# Design review: a minibinder for a Phycisphaerales ACT domain-containing protein

Target sequence: MMRWARMSDFSITLPDRPGELARLGARLRAADVNLVGLWGYGGDGGGLARFYCVPEQAEQFRNFVESAELETTEGTTLFVSGDNDVGALVKTLETIAAGSINLRAIQSVAFGGEFGCFIWAEPSDWAELERVMGRLNDPT

Starting binder, 69 residues: SEEEVEELIEVAKRVIRRNNLKRMTITFIFDDDDDFDDDGDLPTTITITYDAATGIITVTINDEVEVFS

Computed backbone of the complex, before any changes:
Amino acid sequence: MMRWARMSDFSITLPDRPGELARLGARLRAADVNLVGLWGYGGDGGGLARFYCVPEQAEQFRNFVESAELETTEGTTLFVSGDNDVGALVKTLETIAAGSINLRAIQSVAFGGEFGCFIWAEPSDWAELERVMGRLNDPT
Amino acid sequence: SEEEVEELIEVAKRVIRRNNLKRMTITFIFDDDDDFDDDGDLPTTITITYDAATGIITVTINDEVEVFS
């Protein structure tokens, strides 16, 4: 059984130096802030690197970034989760493909016993994305 | 299995085309129990990436890369 929910995501800008992501992780752990996902790439120049994260509890994360004086941008993502197998991810993607939704990005990770898939729609298509997710558990 | 991986790649391509996707990153890390363990130090990892700016789909399986456009 796959489940989905609308969640808050945050874009974080950090100095592009070794260890900055690890320092962020240590600060989050010290503040007892749980993340459902965290992604980032090294910077491509300009001295800054961008990271994306989805906190389990958005208000807790907002309090943390305020006290830590981190620059963030808040957005919305749709999170799909379920048992970790290729069939579940394939069905999630097929359900999306059957809809006529304009998407910005999809980011998915699967390991252990579960998979997670984050979907970002174009702003005008969010309602339709949520409608399409109603078919996620339909028999193939 | 290899068939499931191929199915994943094919549906990923379909989403990219049909949904006008600008970016995709999929990482699938297999459990080592039955999936042709290649020495046990690291699990088998499959990564699919796409960026609309390049139009290139890259599939990486433990550092072996295939490229599609």

The site on this Phycisphaerales bacterium protein has two parts. The binder's first helix lies against a target helix bearing Val86, Leu89, Val90, Leu93 and Ala97, while its first strand pairs with the target backbone from Arg104 to Ala110. Between them, binder Asn19 to Lys22 turn past target Gly99 to Arg104. All structures and binding effects here are computed from modelled interfaces rather than measured.

## 1. L21W+K22W+R23W

L21W+K22W+R23W is predicted to make a far looser binder than the starting sequence. In the parent, Leu21 rests on target Leu103, Ala105 and Ile106, and Lys22 forms a salt bridge with target Glu122. The mutant cannot be placed reliably, perhaps because three consecutive indole rings overcrowd the turn.

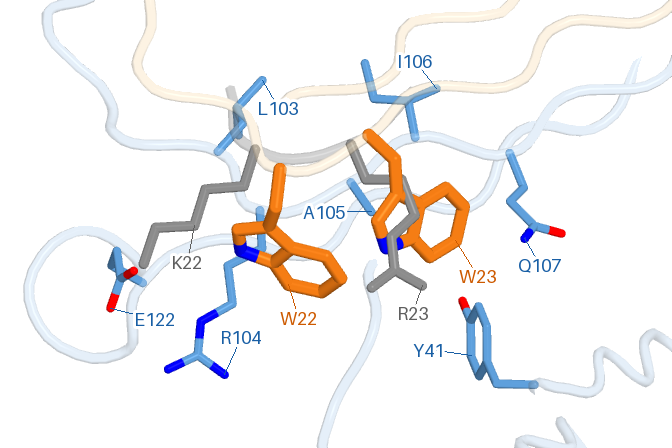
R23W and K22W, with old side chains gray and new ones orange, near target Arg104, Ile106 and Glu122 in blue. In every panel, a dashed line is a polar contact in that particular model; a bond that most other predictions lack is treated as absent in the text.

## 2. R23F+T25E+T27I

With R23F+T25E+T27I applied, predicted binding is enhanced, and this mutant becomes the parent sequence. All three positions keep their backbone pairing. Phe23 adds packing against target Ala105, and Glu25 hydrogen-bonds to target Gln107, although binder Lys22 loses its salt bridge. Ile27 gains no contact, but isoleucine generally suits strands. Any of the three may contribute.

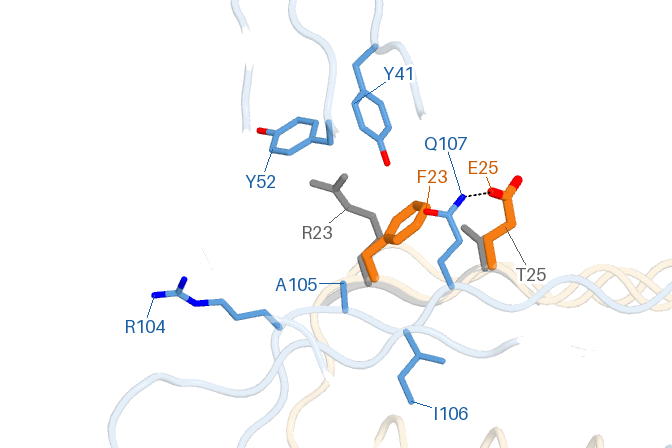
R23F and T25E near target Tyr41, Ala105 and Gln107.

## 3. E7H+I27S

E7H+I27S is modelled as an affinity-reducing change. His7 still meets target Val90 and Ser27 preserves the strand pairing, but binder Glu4 and Val11 lose contact with target Val86 and Val90, respectively. Looser helix packing or serine's weaker strand preference could be responsible.

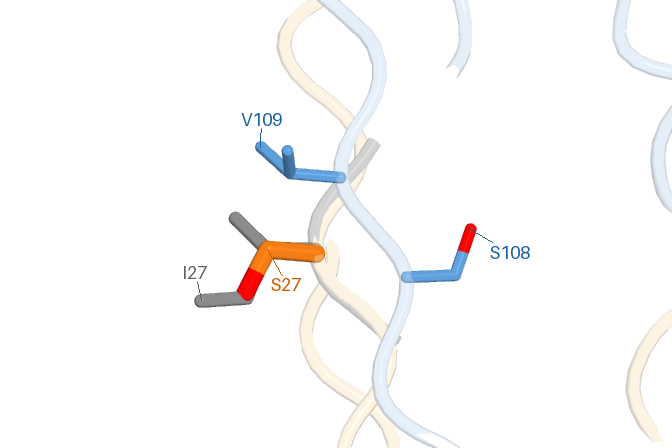
I27S beside target Ser108 and Val109.

## 4. L8Y+R18W+I29E

With L8Y+R18W+I29E, computed binding weakens sharply. Tyr8 lacks leucine's contact with target Leu89, and Trp18 replaces a hydrogen bond to the target Ala97 backbone with packing. Glu29 keeps its contacts but sets a carboxylate against target Phe111, plausibly a poor match for that nonpolar ring.

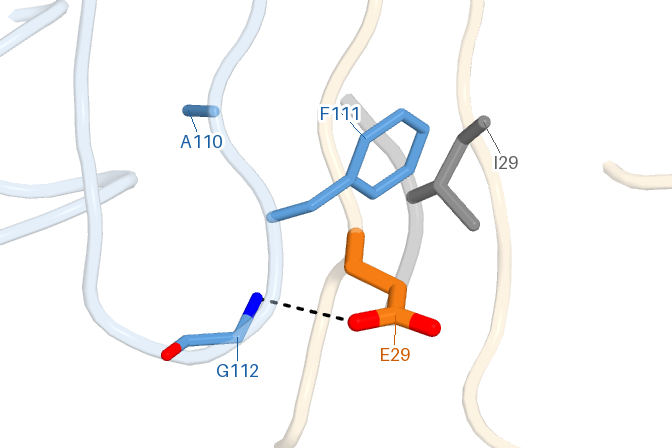
I29E beside target Ala110, Phe111 and Gly112.

## 5. V5A+N19H

The binding prediction for V5A+N19H is a large loss. Binder Val5 only grazes the target, whereas Asn19 hydrogen-bonds to the backbone of target Gly99 and Ile101. His19 exchanges the Gly99 bond for one to target Ile96 and adds packing. These contacts do not readily explain so large a drop.

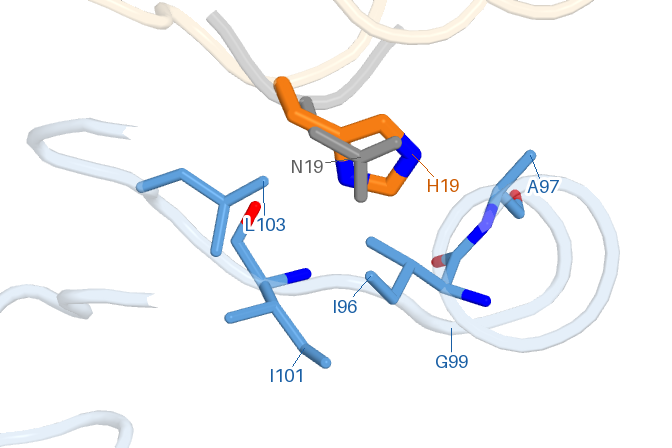
N19H among target Ile96, Gly99, Ile101 and Leu103.

## 6. L21Y+F23Y+E25D

L21Y+F23Y+E25D is expected to bind much more loosely than the parent sequence. No dependable complex emerges, so the new contacts are unknown. As in the tryptophan mutant, a large ring replaces binder Leu21, suggesting limited room beside target Leu103 and Ile106, though the other mutations may also matter.

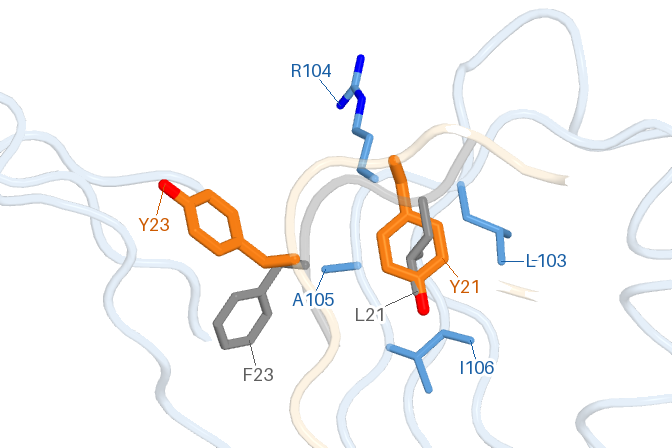
L21Y and F23Y with target Leu103 through Ile106.

## 7. L21R+F23V

With L21R+F23V applied, modelled binding is greatly reduced. Arg21 leaves leucine's hydrophobic patch for target Asn102, and Val23 loses the backbone bonds to target Arg104 and Ile106. The binder shifts, with its Ile27 now pairing with target Ile106. The cost of burying a charge at position 21 could drive this slip in register.

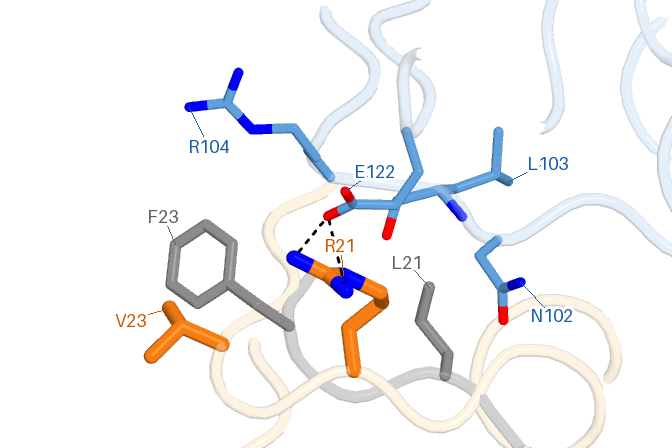
L21R and F23V near target Asn102, Leu103 and Arg104, with the old binder laid onto the new pose.

## 8. R18L+F23M+F28I

R18L+F23M+F28I is predicted to be roughly affinity-neutral, and the parent sequence stays. Met23 keeps the strand pairing and lies against target Ala105 and Gln107. Leu18 gives up the hydrogen bond to target Ala97, while Ile28 retains only target Val86 and Ala110 from phenylalanine's broader footprint. The lost contacts seem either dispensable or offset by gains, such as binder Val15 reaching target Ala97.

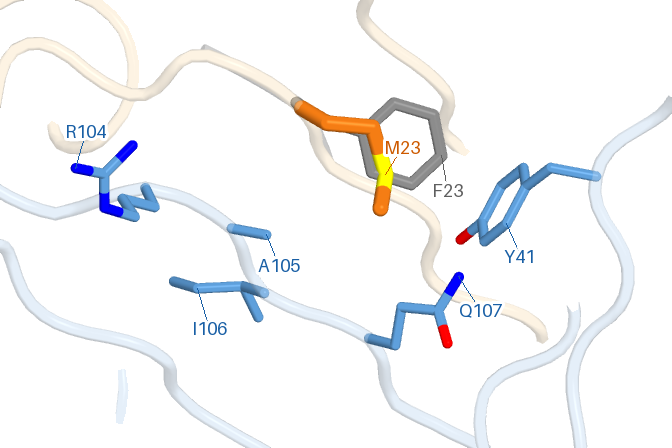
F23M near target Tyr41, Ala105 and Gln107.

## 9. L21V+F30M

With L21V+F30M, predicted binding improves, and both mutations join the parent sequence. Val21 touches only target Leu103, while binder Met24 takes up contact with target Ile106. Met30 meets target Val86, as phenylalanine does. A smaller residue at 21 may let the turn settle more comfortably, but the two mutations are not tested separately.

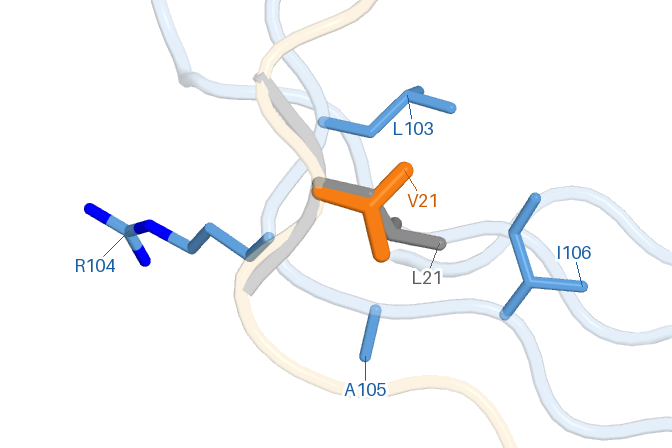
L21V beside target Leu103, Ala105 and Ile106.

## 10. E4P+F28L

The computed binding call for E4P+F28L is no real change, so neither mutation is kept. Pro4 removes a negative charge near target Asp85 and still touches target Val86. Leu28 also holds Val86 but loses the ring's other partners, including target Leu89 and Ala110. Reduced repulsion might balance reduced packing.

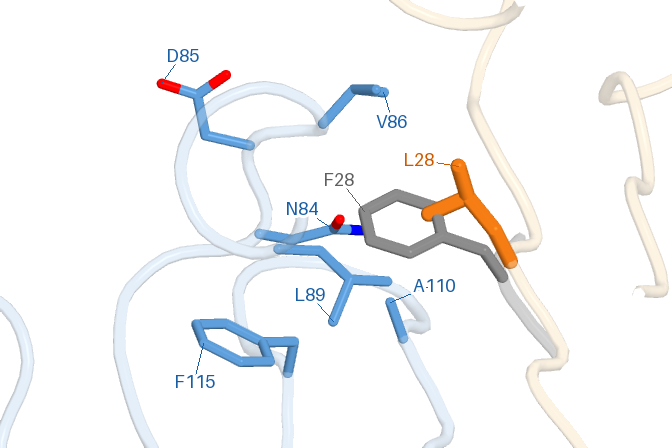
F28L near target Val86, Leu89 and Ala110.

## 11. R18M+N19V+F23V

R18M+N19V+F23V is modelled to give a far looser binder. Met18 and Val19 lose all the hydrogen bonds these positions make to the target backbone between Ala97 and Leu103. Val23 stays paired but no longer covers target Ala105 and Gln107. New nonpolar contacts from Val19 apparently cannot make up for these losses.

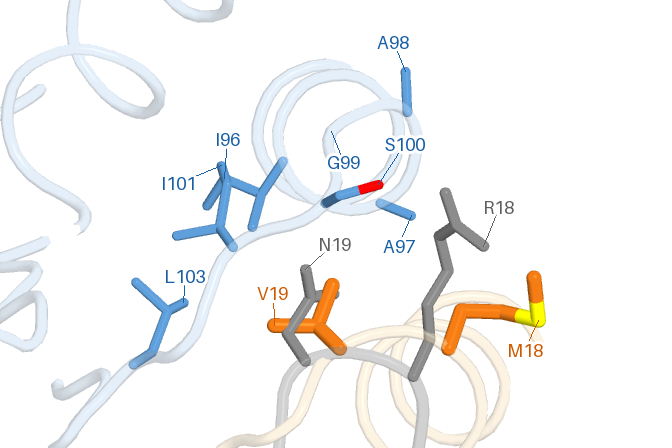
N19V and R18M near target Ala97, Gly99, Ile101 and Leu103.

## 12. E7M+I26A

With E7M+I26A applied, binding is expected to fall steeply. Met7 preserves contact with target Val90, but Ala26 scarcely reaches target Leu89, which isoleucine lies against. The binder moves, and its Val11 and Phe28 shed contacts. Position 26 may need enough bulk to support both helix and strand against the target.

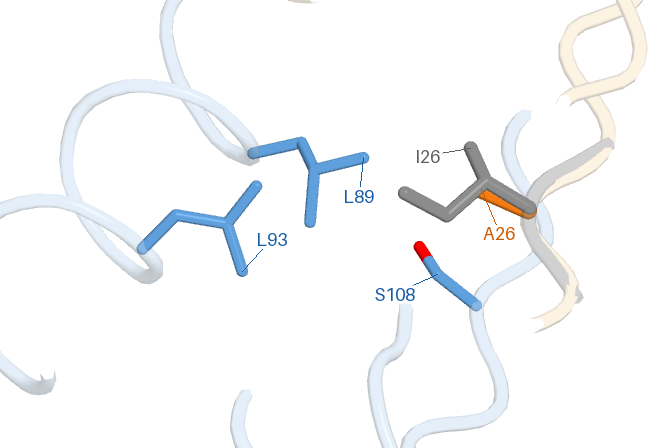
I26A near target Leu89, Leu93 and Ser108.

## 13. V11F+R18N+E25D

V11F+R18N+E25D is a strongly affinity-reducing change in the prediction. Phe11 meets the same target residues as valine (Val90, Leu93 and Glu94), so its extra bulk finds no new partner. The shorter Asn18 and Asp25 lose hydrogen bonds to target Ala97 and Gln107, respectively. Crowding between the helices is a possible cause, though the contacts do not establish it.

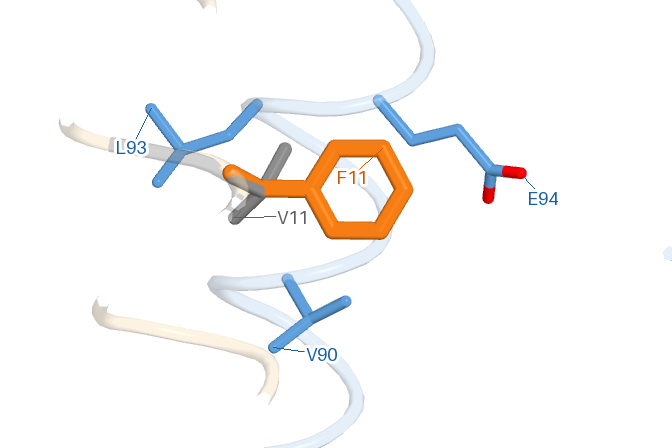
V11F against target Val90, Leu93 and Glu94.

## 14. N20Y+F28S+M30T

With N20Y+F28S+M30T, predicted binding weakens severely, and the binder's placement becomes uncertain. In the parent sequence, Asn20 hydrogen-bonds to target Asn102, while Phe28 and Met30 cover target Val86. Since mutants with isoleucine or leucine at 28 hold steady, losing hydrophobic surface here is a plausible cause.

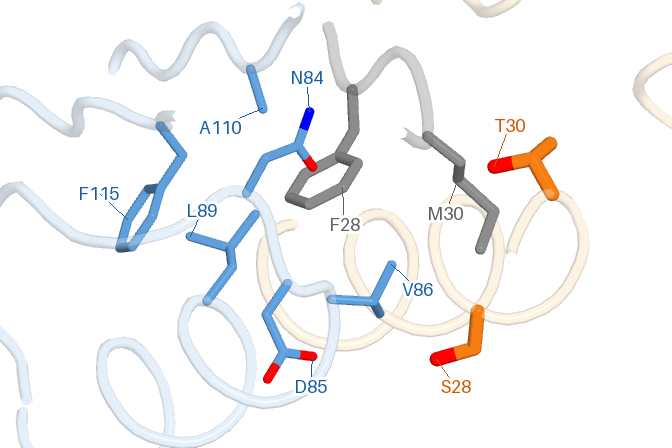
F28S and M30T near target Val86, Leu89 and Ala110, with the mutant laid onto the parent's pose.

## 15. R14Y+M24F+I26V

The predicted call for R14Y+M24F+I26V is essentially no change in binding, leaving the parent sequence in place. Tyr14 gains contact with target Ala97, and Phe24 reaches target Leu93 as well as Ile106, without net benefit. Val26, unlike alanine, maintains packing against target Leu89, suggesting that a branched side chain suffices.

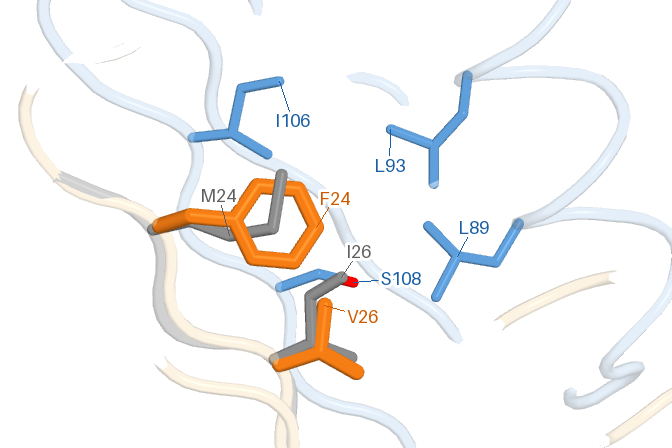
I26V and M24F near target Leu89, Leu93 and Ile106.

## 16. V15L+N19D+E25D

V15L+N19D+E25D is computed to make a looser binder. Leu15 adds contact with target Ala97, but Asp19 loses the bonds to target Gly99, Ile101 and Leu103, and Asp25 loses the one to target Gln107. Aspartate lacks asparagine's amide donor, which probably leaves it ill suited to facing backbone carbonyls.

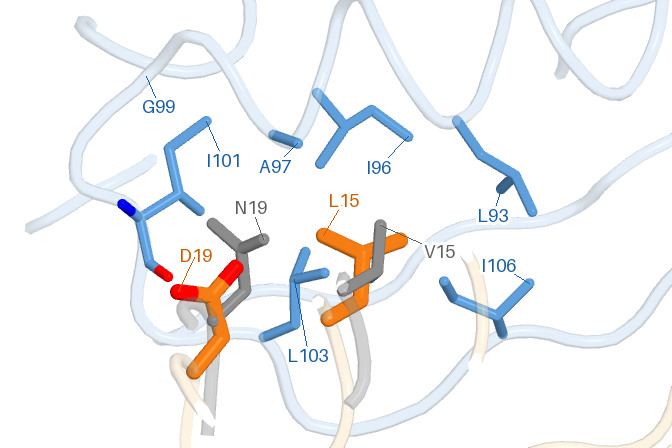
V15L and N19D near target Leu93, Ala97, Gly99 and Ile101.

## 17. R18Q+E25R+I29V

With R18Q+E25R+I29V applied, modelled binding is enhanced, and all three mutations are kept. Val29 preserves isoleucine's contacts with target Asn84, Ala110 and Phe111, and the backbone of binder Asp31 gains a hydrogen bond to target Asn84. Yet Gln18 and Arg25 lose the side-chain bonds to target Ala97 and Gln107, so the contacts explain the gain only in part.

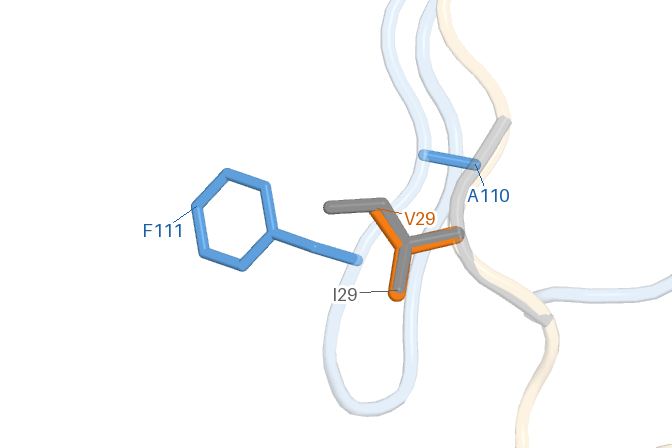
I29V beside target Ala110 and Phe111.

## The resulting design

The best design is mutant 17: SEEEVEELIEVAKRVIRQNNVKFMRIIFVMDDDDDFDDDGDLPTTITITYDAATGIITVTINDEVEVFS

It carries R18Q+L21V+R23F+T25R+T27I+I29V+F30M relative to the start and is predicted to bind far better, with a confidently modelled interface.

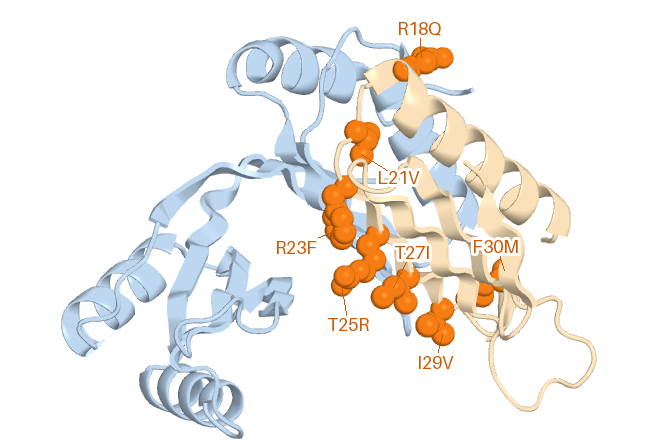
The final complex, with the target pale blue, the binder pale orange and side chains that differ from the start as orange spheres.

## What the target wants

The predictions favor a binder whose residues 22 to 29 pair with the backbone of target Arg104, Ile106, Ser108 and Ala110, while binder Leu8, Val11 and Val15 cover the target helix. At the binder's turn, they favor Asn19, whose amide bonds to the target backbone, and a compact aliphatic residue at 21.

Along the binder strand, the preferred designs have phenylalanine or methionine at 23, isoleucine or valine at 26 and 29, isoleucine at 27, and sizeable hydrophobic residues at 28 and 30. Position 18 need not hydrogen-bond, and position 25 accepts long side chains of either charge.

Because every mutant combines mutations, these preferences are inferences. On that basis, the predictions argue against replacing binder Asn19 and against rings or charge at 21, aromatic bulk at 8 or 11, valine at 23, aspartate at 25, alanine at 26, serine at 27 or 28, and glutamate at 29.